Student: I have two sequences in front of me. The target is a T9SS C-terminal target domain-containing protein from Chryseobacterium carnipullorum: MSDLHEFYYSVSDQKKYERKTSVYPDPVKEALTIQNAPSKEYKIFSMVGNLSLSGSLERDSIHVSGLTKRVYIIQIGDVIKKFIKD
The starting binder is a nanobody: DVQLQESGGGSVQAGGSLTLSCTASGLDFRKLNPGWYRQAPGKERELIATITIGGTISYKDSVQGRFIITRDNTGDNTKSTVTLQMNRLKPEDTAVYYCNTVDFERVLMTWGQGTRVTVSS

Modelled complex:
Amino acid sequence: MSDLHEFYYSVSDQKKYERKTSVYPDPVKEALTIQNAPSKEYKIFSMVGNLSLSGSLERDSIHVSGLTKRVYIIQIGDVIKKFIKD
Amino acid sequence: DVQLQESGGGSVQAGGSLTLSCTASGLDFRKLNPGWYRQAPGKERELIATITIGGTISYKDSVQGRFIITRDNTGDNTKSTVTLQMNRLKPEDTAVYYCNTVDFERVLMTWGQGTRVTVSS
Repeated sequence: MSDLHEFYYSVSDQKKYERKTSVYPDPVKEALTIQNAPSKEYKIFSMVGNLSLSGSLERDSIHVSGLTKRVYIIQIGDVIKKFIKD
Repeated sequence: DVQLQESGGGSVQAGGSLTLSCTASGLDFRKLNPGWYRQAPGKERELIATITIGGTISYKDSVQGRFIITRDNTGDNTKSTVTLQMNRLKPEDTAVYYCNTVDFERVLMTWGQGTRVTVSS
């Protein structure tokens, strides 16, 4: 009884935490921080869907100083977020 | 509304192959970033393959060299297909496979209902 309940509850709670992903600062100049990332692997796209940068997170951070100043979409696992590069 | 329909799932023995298809009604996959995710029992859904609008293809390391994503917009441009060819399947590839697209204007992902793949040893 409790073991089955705890297993189901634990899986559900992990998904909820991963869905609370946030990215900051916004706007960003040099390093984008990813809070509660559901994956280490990321892809950053332009607003028209072209890949601008990809890689693996190091210490929850992405070096974005090489991106041009515009609006981007970051995809991390099954989460996407918009941010502004300044 | 975009609707995605996966097909091609089933049961296969280890070492076998399957081809999954994803059809988008009313959309042109050349204008979208389609992808395939999978979710094994008790695991998180993981991105395994994607194609950008510009044609850049990416794979998760665990499927690189075994899976091939392709995009086909043949026909009247009202129906688009994305395919995942899965070769040399392993029991750890057992999962529900989802196709998705990214809507950049809405900042949303759109998902299919999934197709089950079972790989027995």
Where do they meet?

Tutor: On the target, strand residues K43, F45, I73, Q75, V79, I80 and K82 form the site, with loop residues R19, P38, S46 to L51, G77 and D78. It mixes nonpolar surface with positive lysines and a negative D78. The binder uses its three CDRs and some framework: R45, for example, forms a salt bridge with target D78. Numbers run straight along each chain, not by an antibody scheme. Every structure here is computed, and every outcome is a predicted shift in binding that nobody has measured.

Student: The first round makes one replacement in CDR1, F29S. What happens?

Tutor: Predicted binding is essentially unchanged, so the baseline stays as it is. Neither F29 nor S29 has a steady target contact, which fits the flat result. Binder V102 gains a contact with target I80, without visible benefit.

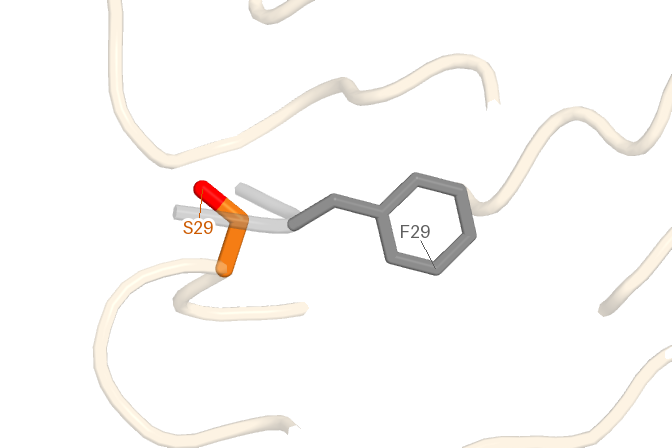
Close-up of F29S, with the old side chain in gray and the new one in orange; no target residue is close enough to be drawn. In every panel, a dashed line is a polar contact in that particular model; a bond that most other predictions lack is treated as absent in the text.

Student: Next come three together: T52Y in CDR2, with V102I and L108R in CDR3.

Tutor: A predicted gain, and all three carry forward. T52 touches only target F45; Y52 reaches K43, F45 and L51, plausibly because it is larger. I102 now rests against F45 and I80, where V102 made only light contact with I80. R108 still just grazes I80, as L108 did. The round cannot say which replacement earns the gain.

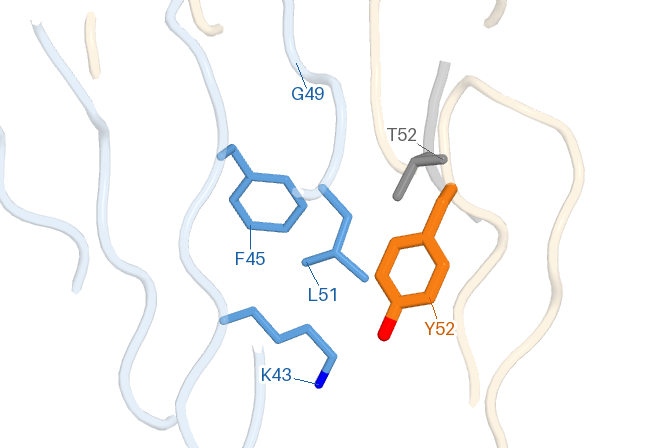
Close-up of T52Y beside target K43, F45, G49 and L51.

Student: From that baseline, M109L in CDR3 is tried alone. Both side chains are nonpolar.

Tutor: Predicted binding is reduced, and M109 stays. M109 lies against target Q75, D78 and I80, while L109 keeps D78 and I80 but loses Q75. Leucine's shorter reach may be the reason.

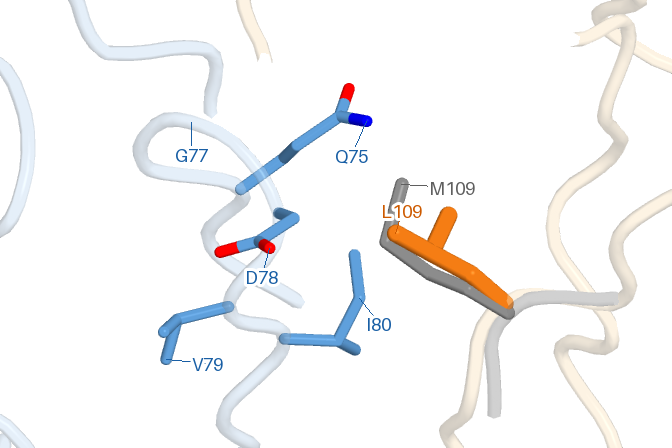
Close-up of M109L beside target Q75, G77, D78, V79 and I80.

Student: And T50I, Y52V and R108I as a set?

Tutor: No real change is predicted, so the baseline keeps T50, Y52 and R108. I50 picks up light contact with target K43 and Q75, but V52 gives up L51, perhaps because valine is smaller. I108 grazes I80 just as R108 does. Small gains and losses may cancel, though the set can't show it.

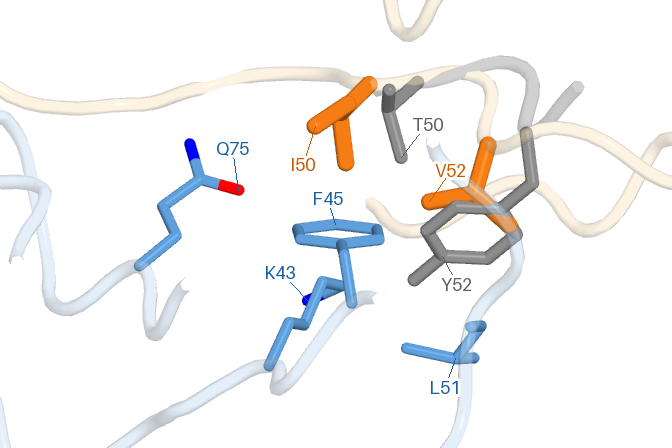
Close-up of Y52V and T50I beside target K43, F45, L51 and Q75.

Student: The next round pairs N33Y in CDR1 with F104W in CDR3.

Tutor: A large predicted loss; neither is kept. In the baseline, N33 lightly touches target F45 and G49, and F104 sits against F45, G49 and I73. The variant has no reliable modelled pose, so its new contacts can't be read. Two bulkier side chains may crowd the site, but the pair doesn't separate their effects.

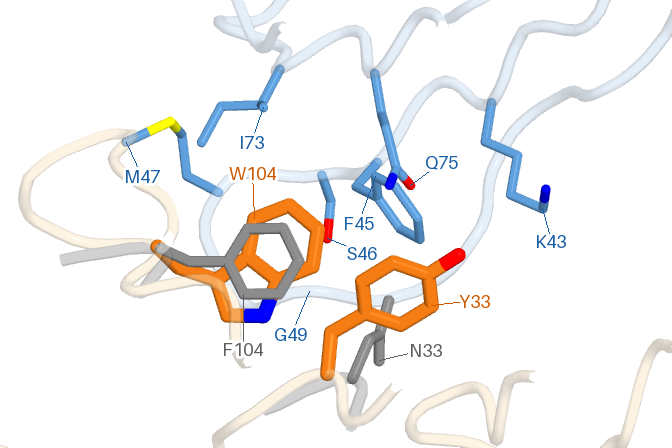
Close-up of F104W and N33Y, laid onto the earlier design's pose, beside target K43, F45, S46, M47, G49, I73 and Q75.

Student: What about Y52M with F104I?

Tutor: Predicted binding is greatly reduced, and the baseline holds. Both positions touch target F45, and both replacements remove an aromatic ring there, a possible reason. Again the model gives no dependable placement, and the blame can't be divided.

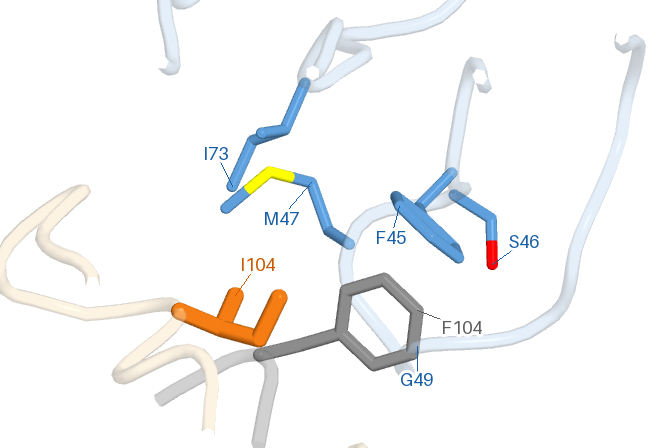
Close-up of F104I beside target F45, S46, M47, G49 and I73.

Student: N33Q, I102Y and F104Y keep a ring at 104. Does that set do any better?

Tutor: No, the predicted loss is again large, and nothing carries forward. The baseline's I102 rests against target F45 and I80, and F104 against F45, G49 and I73. All three replacements bring polar groups, which may suit this largely nonpolar patch poorly. With no trustworthy pose, that stays a guess about the set.

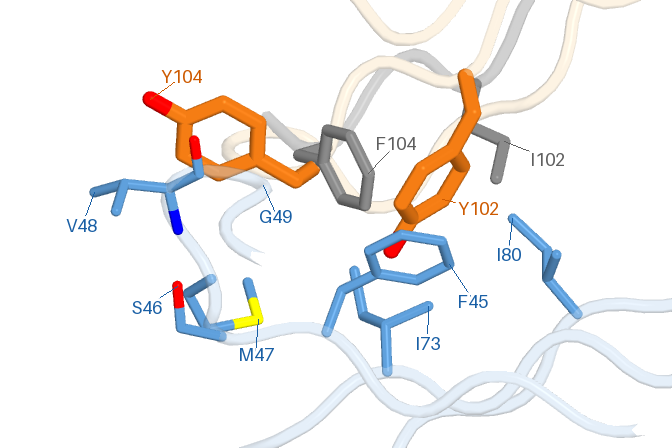
Close-up of F104Y and I102Y, laid onto the earlier design's pose, beside target F45, S46, M47, V48, G49, I73 and I80.

Student: Now Y52L, on its own.

Tutor: Predicted binding is improved, and L52 joins the baseline. Since this is a single replacement, the gain belongs to it. L52 touches the same target residues as Y52: K43, F45 and L51. Elsewhere, binder Y37 regains G77 while I102 loses F45. The contacts don't clearly explain the gain; leucine's lack of a polar hydroxyl beside F45 and L51 may help.

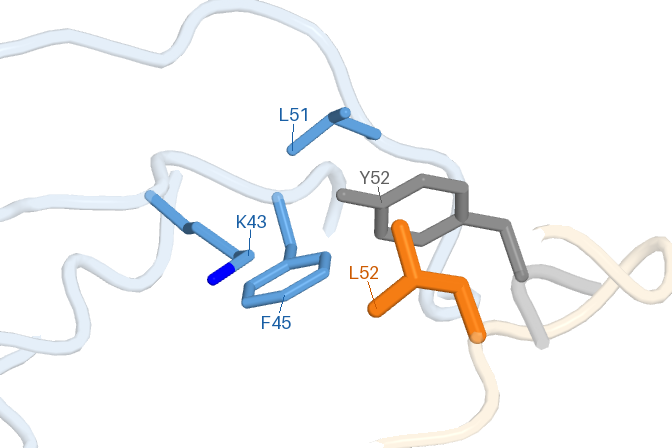
Close-up of Y52L beside target K43, F45 and L51.

Student: The next set is L52Y, S58T and M109L, so position 52 goes back to tyrosine.

Tutor: A large predicted loss, and the set is dropped. Y52 keeps K43, F45 and L51, but L109 again lacks target Q75, and T58 loses the light touch S58 has on K43. The whole pose shifts: Y37 gives up G77 and D78, and V107 gives up K82. N33 gains a hydrogen bond to the backbone of G49, which doesn't make up for it. Tyrosine at 52 and leucine at 109 each compare poorly when tested singly, so both may contribute.

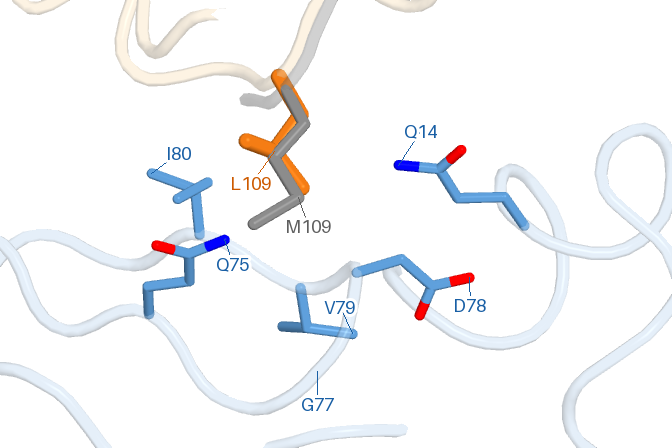
Close-up of M109L, with the old binder laid onto the new pose, beside target Q14, Q75, G77, D78, V79 and I80.

Student: N33S with I53P puts a proline in CDR2.

Tutor: Predicted binding drops sharply, and the baseline keeps N33 and I53. There, N33 lightly touches target F45 and G49, and I53 rests against G49. Proline restricts the backbone, which may disturb the loop, but the variant's pose is unreliable and the two effects are tangled.

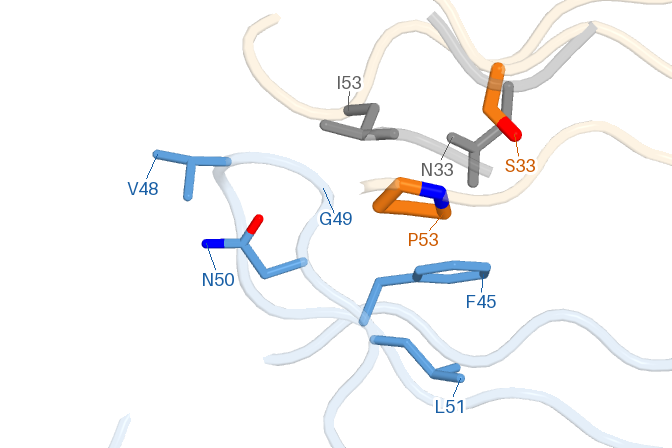
Close-up of I53P and N33S, laid onto the earlier design's pose, beside target F45, V48, G49, N50 and L51.

Student: And G54S, also in CDR2?

Tutor: Practically no predicted difference, so G54 remains. Neither side chain has a steady target contact, consistent with a quiet result. L52 does lose its contact with K43, apparently at little cost.

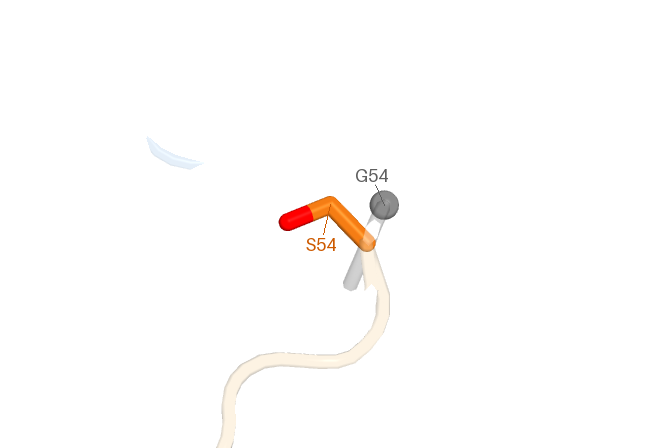
Close-up of G54S; no target residue is close enough to be drawn.

Student: I57T, S58N and M109L come next.

Tutor: A predicted loss, and none is kept. Position 57 has no steady target contact either way, and N58 touches K43 as lightly as S58. L109 once more misses Q75, the likeliest reason given its loss when tried alone. N33 gains F45 and a hydrogen bond to the backbone of G49, yet the set still falls short.

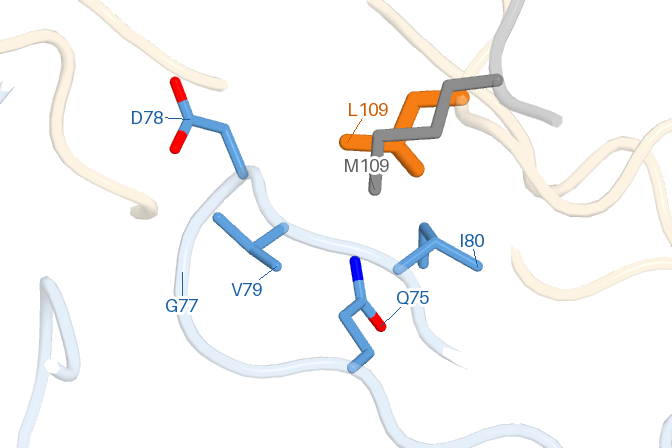
Close-up of M109L beside target Q75, G77, D78, V79 and I80.

Student: Then I102L and F104S, both in CDR3.

Tutor: Predicted binding is far weaker, and the baseline is untouched. I102 rests against target I80, and F104 against F45, G49 and I73. Serine is small and polar, so it probably can't replace the ring's nonpolar contact. The pose isn't dependable, and leucine's share is unknown.

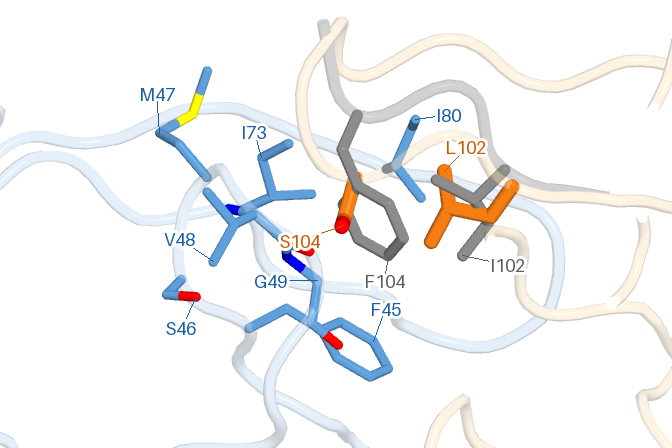
Close-up of F104S and I102L, laid onto the earlier design's pose, beside target F45, S46, M47, V48, G49, I73 and I80.

Student: How about T50G, L52M and F104R?

Tutor: Another large predicted loss, with nothing carried forward. T50 only grazes target K43, while L52 and F104 both lie against F45. Arginine puts a positive charge where a nonpolar ring sits, a plausible problem, but three changes and an unsettled pose prevent a firm verdict.

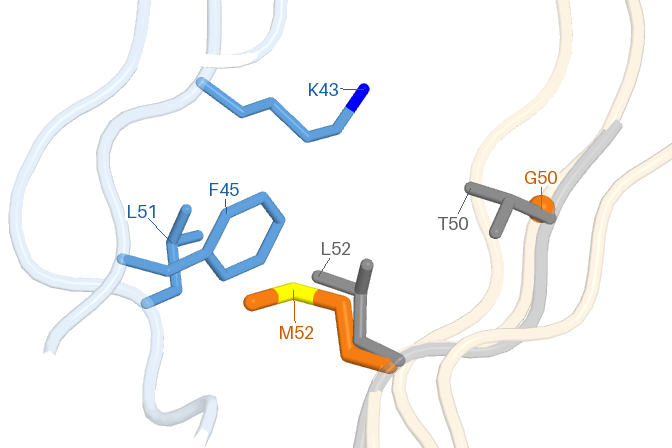
Close-up of L52M and T50G, laid onto the earlier design's pose, beside target K43, F45 and L51.

Student: N33G with V107A trims two side chains.

Tutor: Predicted binding is reduced, and both originals stay. G33 loses the light touch on F45 and G49. V107 sits firmly against target I73 and K82; A107 makes only faint contact with I73, I80 and K82. Less side chain probably means less contact, though the pose also shifts and the pair isn't separated.

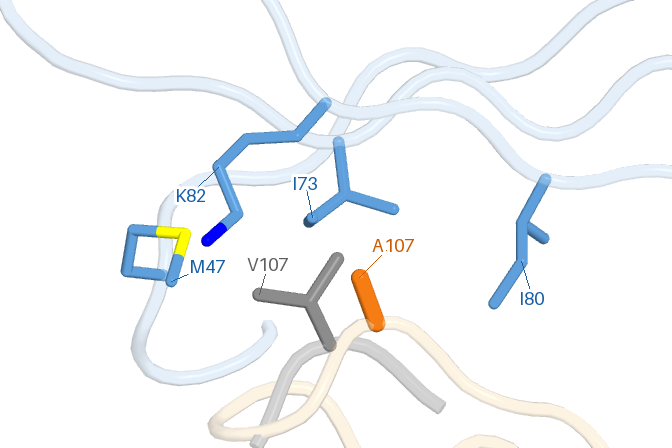
Close-up of V107A beside target M47, I73, I80 and K82.

Student: K31Y, S58N and M109E bring a negative charge to 109.

Tutor: The predicted loss is large, so the baseline stands. M109 lies against Q75, D78 and I80, and a glutamate there would probably be repelled by target D78. K31 has no steady contact and S58 only a light one with K43. No reliable pose emerges, so the charge remains a suspect.

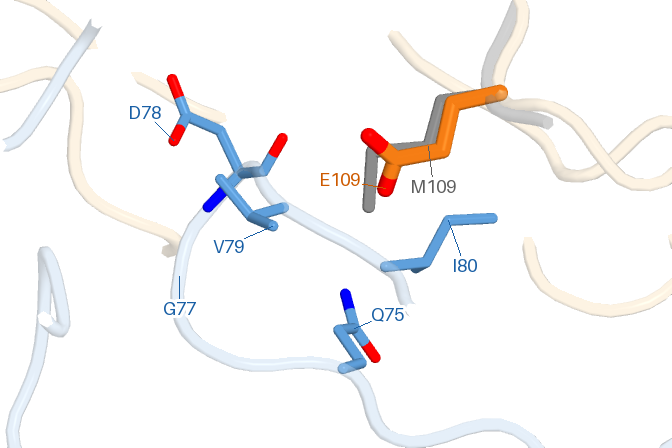
Close-up of M109E, laid onto the earlier design's pose, beside target Q75, G77, D78, V79 and I80.

Student: I102V and F104L are milder, both staying nonpolar.

Tutor: Even so, predicted binding falls steeply, and neither is kept. I102 meets target I80, and F104 meets F45, G49 and I73. Leucine is nonpolar but has no aromatic ring, which may matter here. The pose is unreliable, and valine's part can't be isolated.

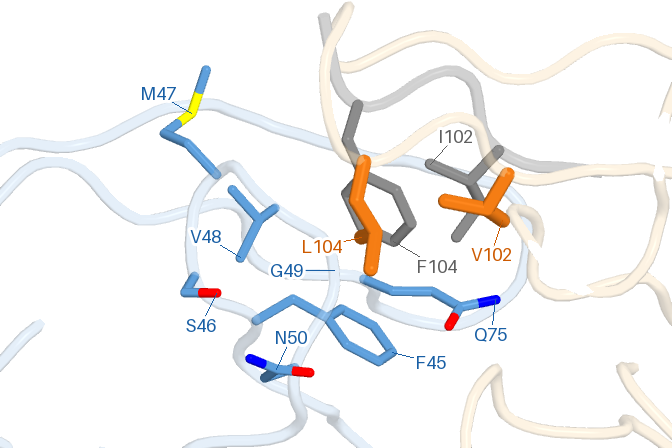
Close-up of F104L and I102V, laid onto the earlier design's pose, beside target F45, S46, M47, V48, G49, N50 and Q75.

Student: And N33V with I57T?

Tutor: A predicted gain, and both join the baseline. N33 only skims F45 and G49, whereas V33 rests squarely against F45; a nonpolar side chain plausibly suits that ring better. Position 57 has no steady target contact before or after, so its contribution is unclear.

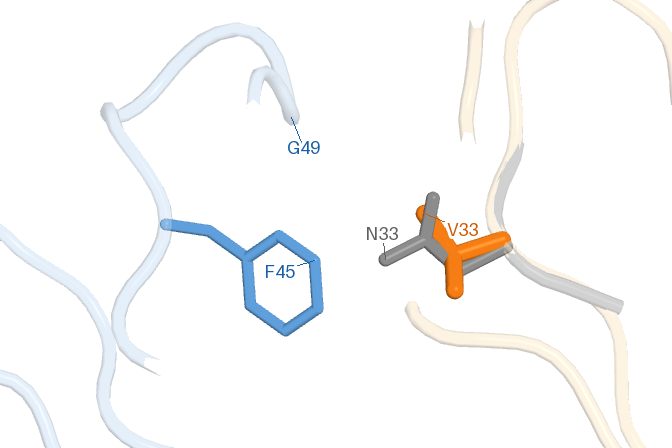
Close-up of N33V, with the old binder laid onto the new pose, beside target F45 and G49.

Student: So which design comes out best overall?

Tutor: This last baseline, which carries N33V, T52L, I57T, V102I and L108R relative to the start. Its predicted gain over the start is large, though its modelled interface is only moderately confident.
Final binder: DVQLQESGGGSVQAGGSLTLSCTASGLDFRKLVPGWYRQAPGKERELIATILIGGTTSYKDSVQGRFIITRDNTGDNTKSTVTLQMNRLKPEDTAVYYCNTIDFERVRMTWGQGTRVTVSS

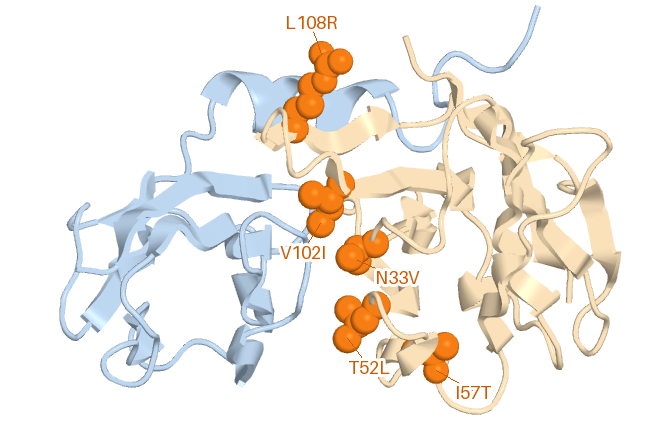
The whole final complex, target in pale blue and binder in pale orange, with the side chains that differ from the start as orange spheres.

Student: What does this target want from a binder?

Tutor: The predictions favor nonpolar side chains around F45. At 52, leucine beats tyrosine in a direct test. At 33, valine arrives with a gain, shared with I57T; tyrosine, glutamine, serine and glycine all appear in losing sets.

At 104, keep phenylalanine, against F45, G49 and I73. Tryptophan, tyrosine, isoleucine, leucine, serine and arginine all come with large predicted losses, though always alongside other replacements.

At 109, keep methionine, which reaches Q75, D78 and I80. Leucine costs binding even alone, and a negative charge near D78 looks unwise. Isoleucine at 102 and valine at 107 supply nonpolar contact with the strands, though neither is tested alone.

In the framework, Y37 hydrogen-bonds to Q75 and the backbone of G77, R45 pairs with D78, and E44 pairs with R19 in the final model. None of these is varied, so keeping them is a cautious choice, not a tested one. Positions 29 and 54, which lack steady target contacts, tolerate serine but offer little to gain.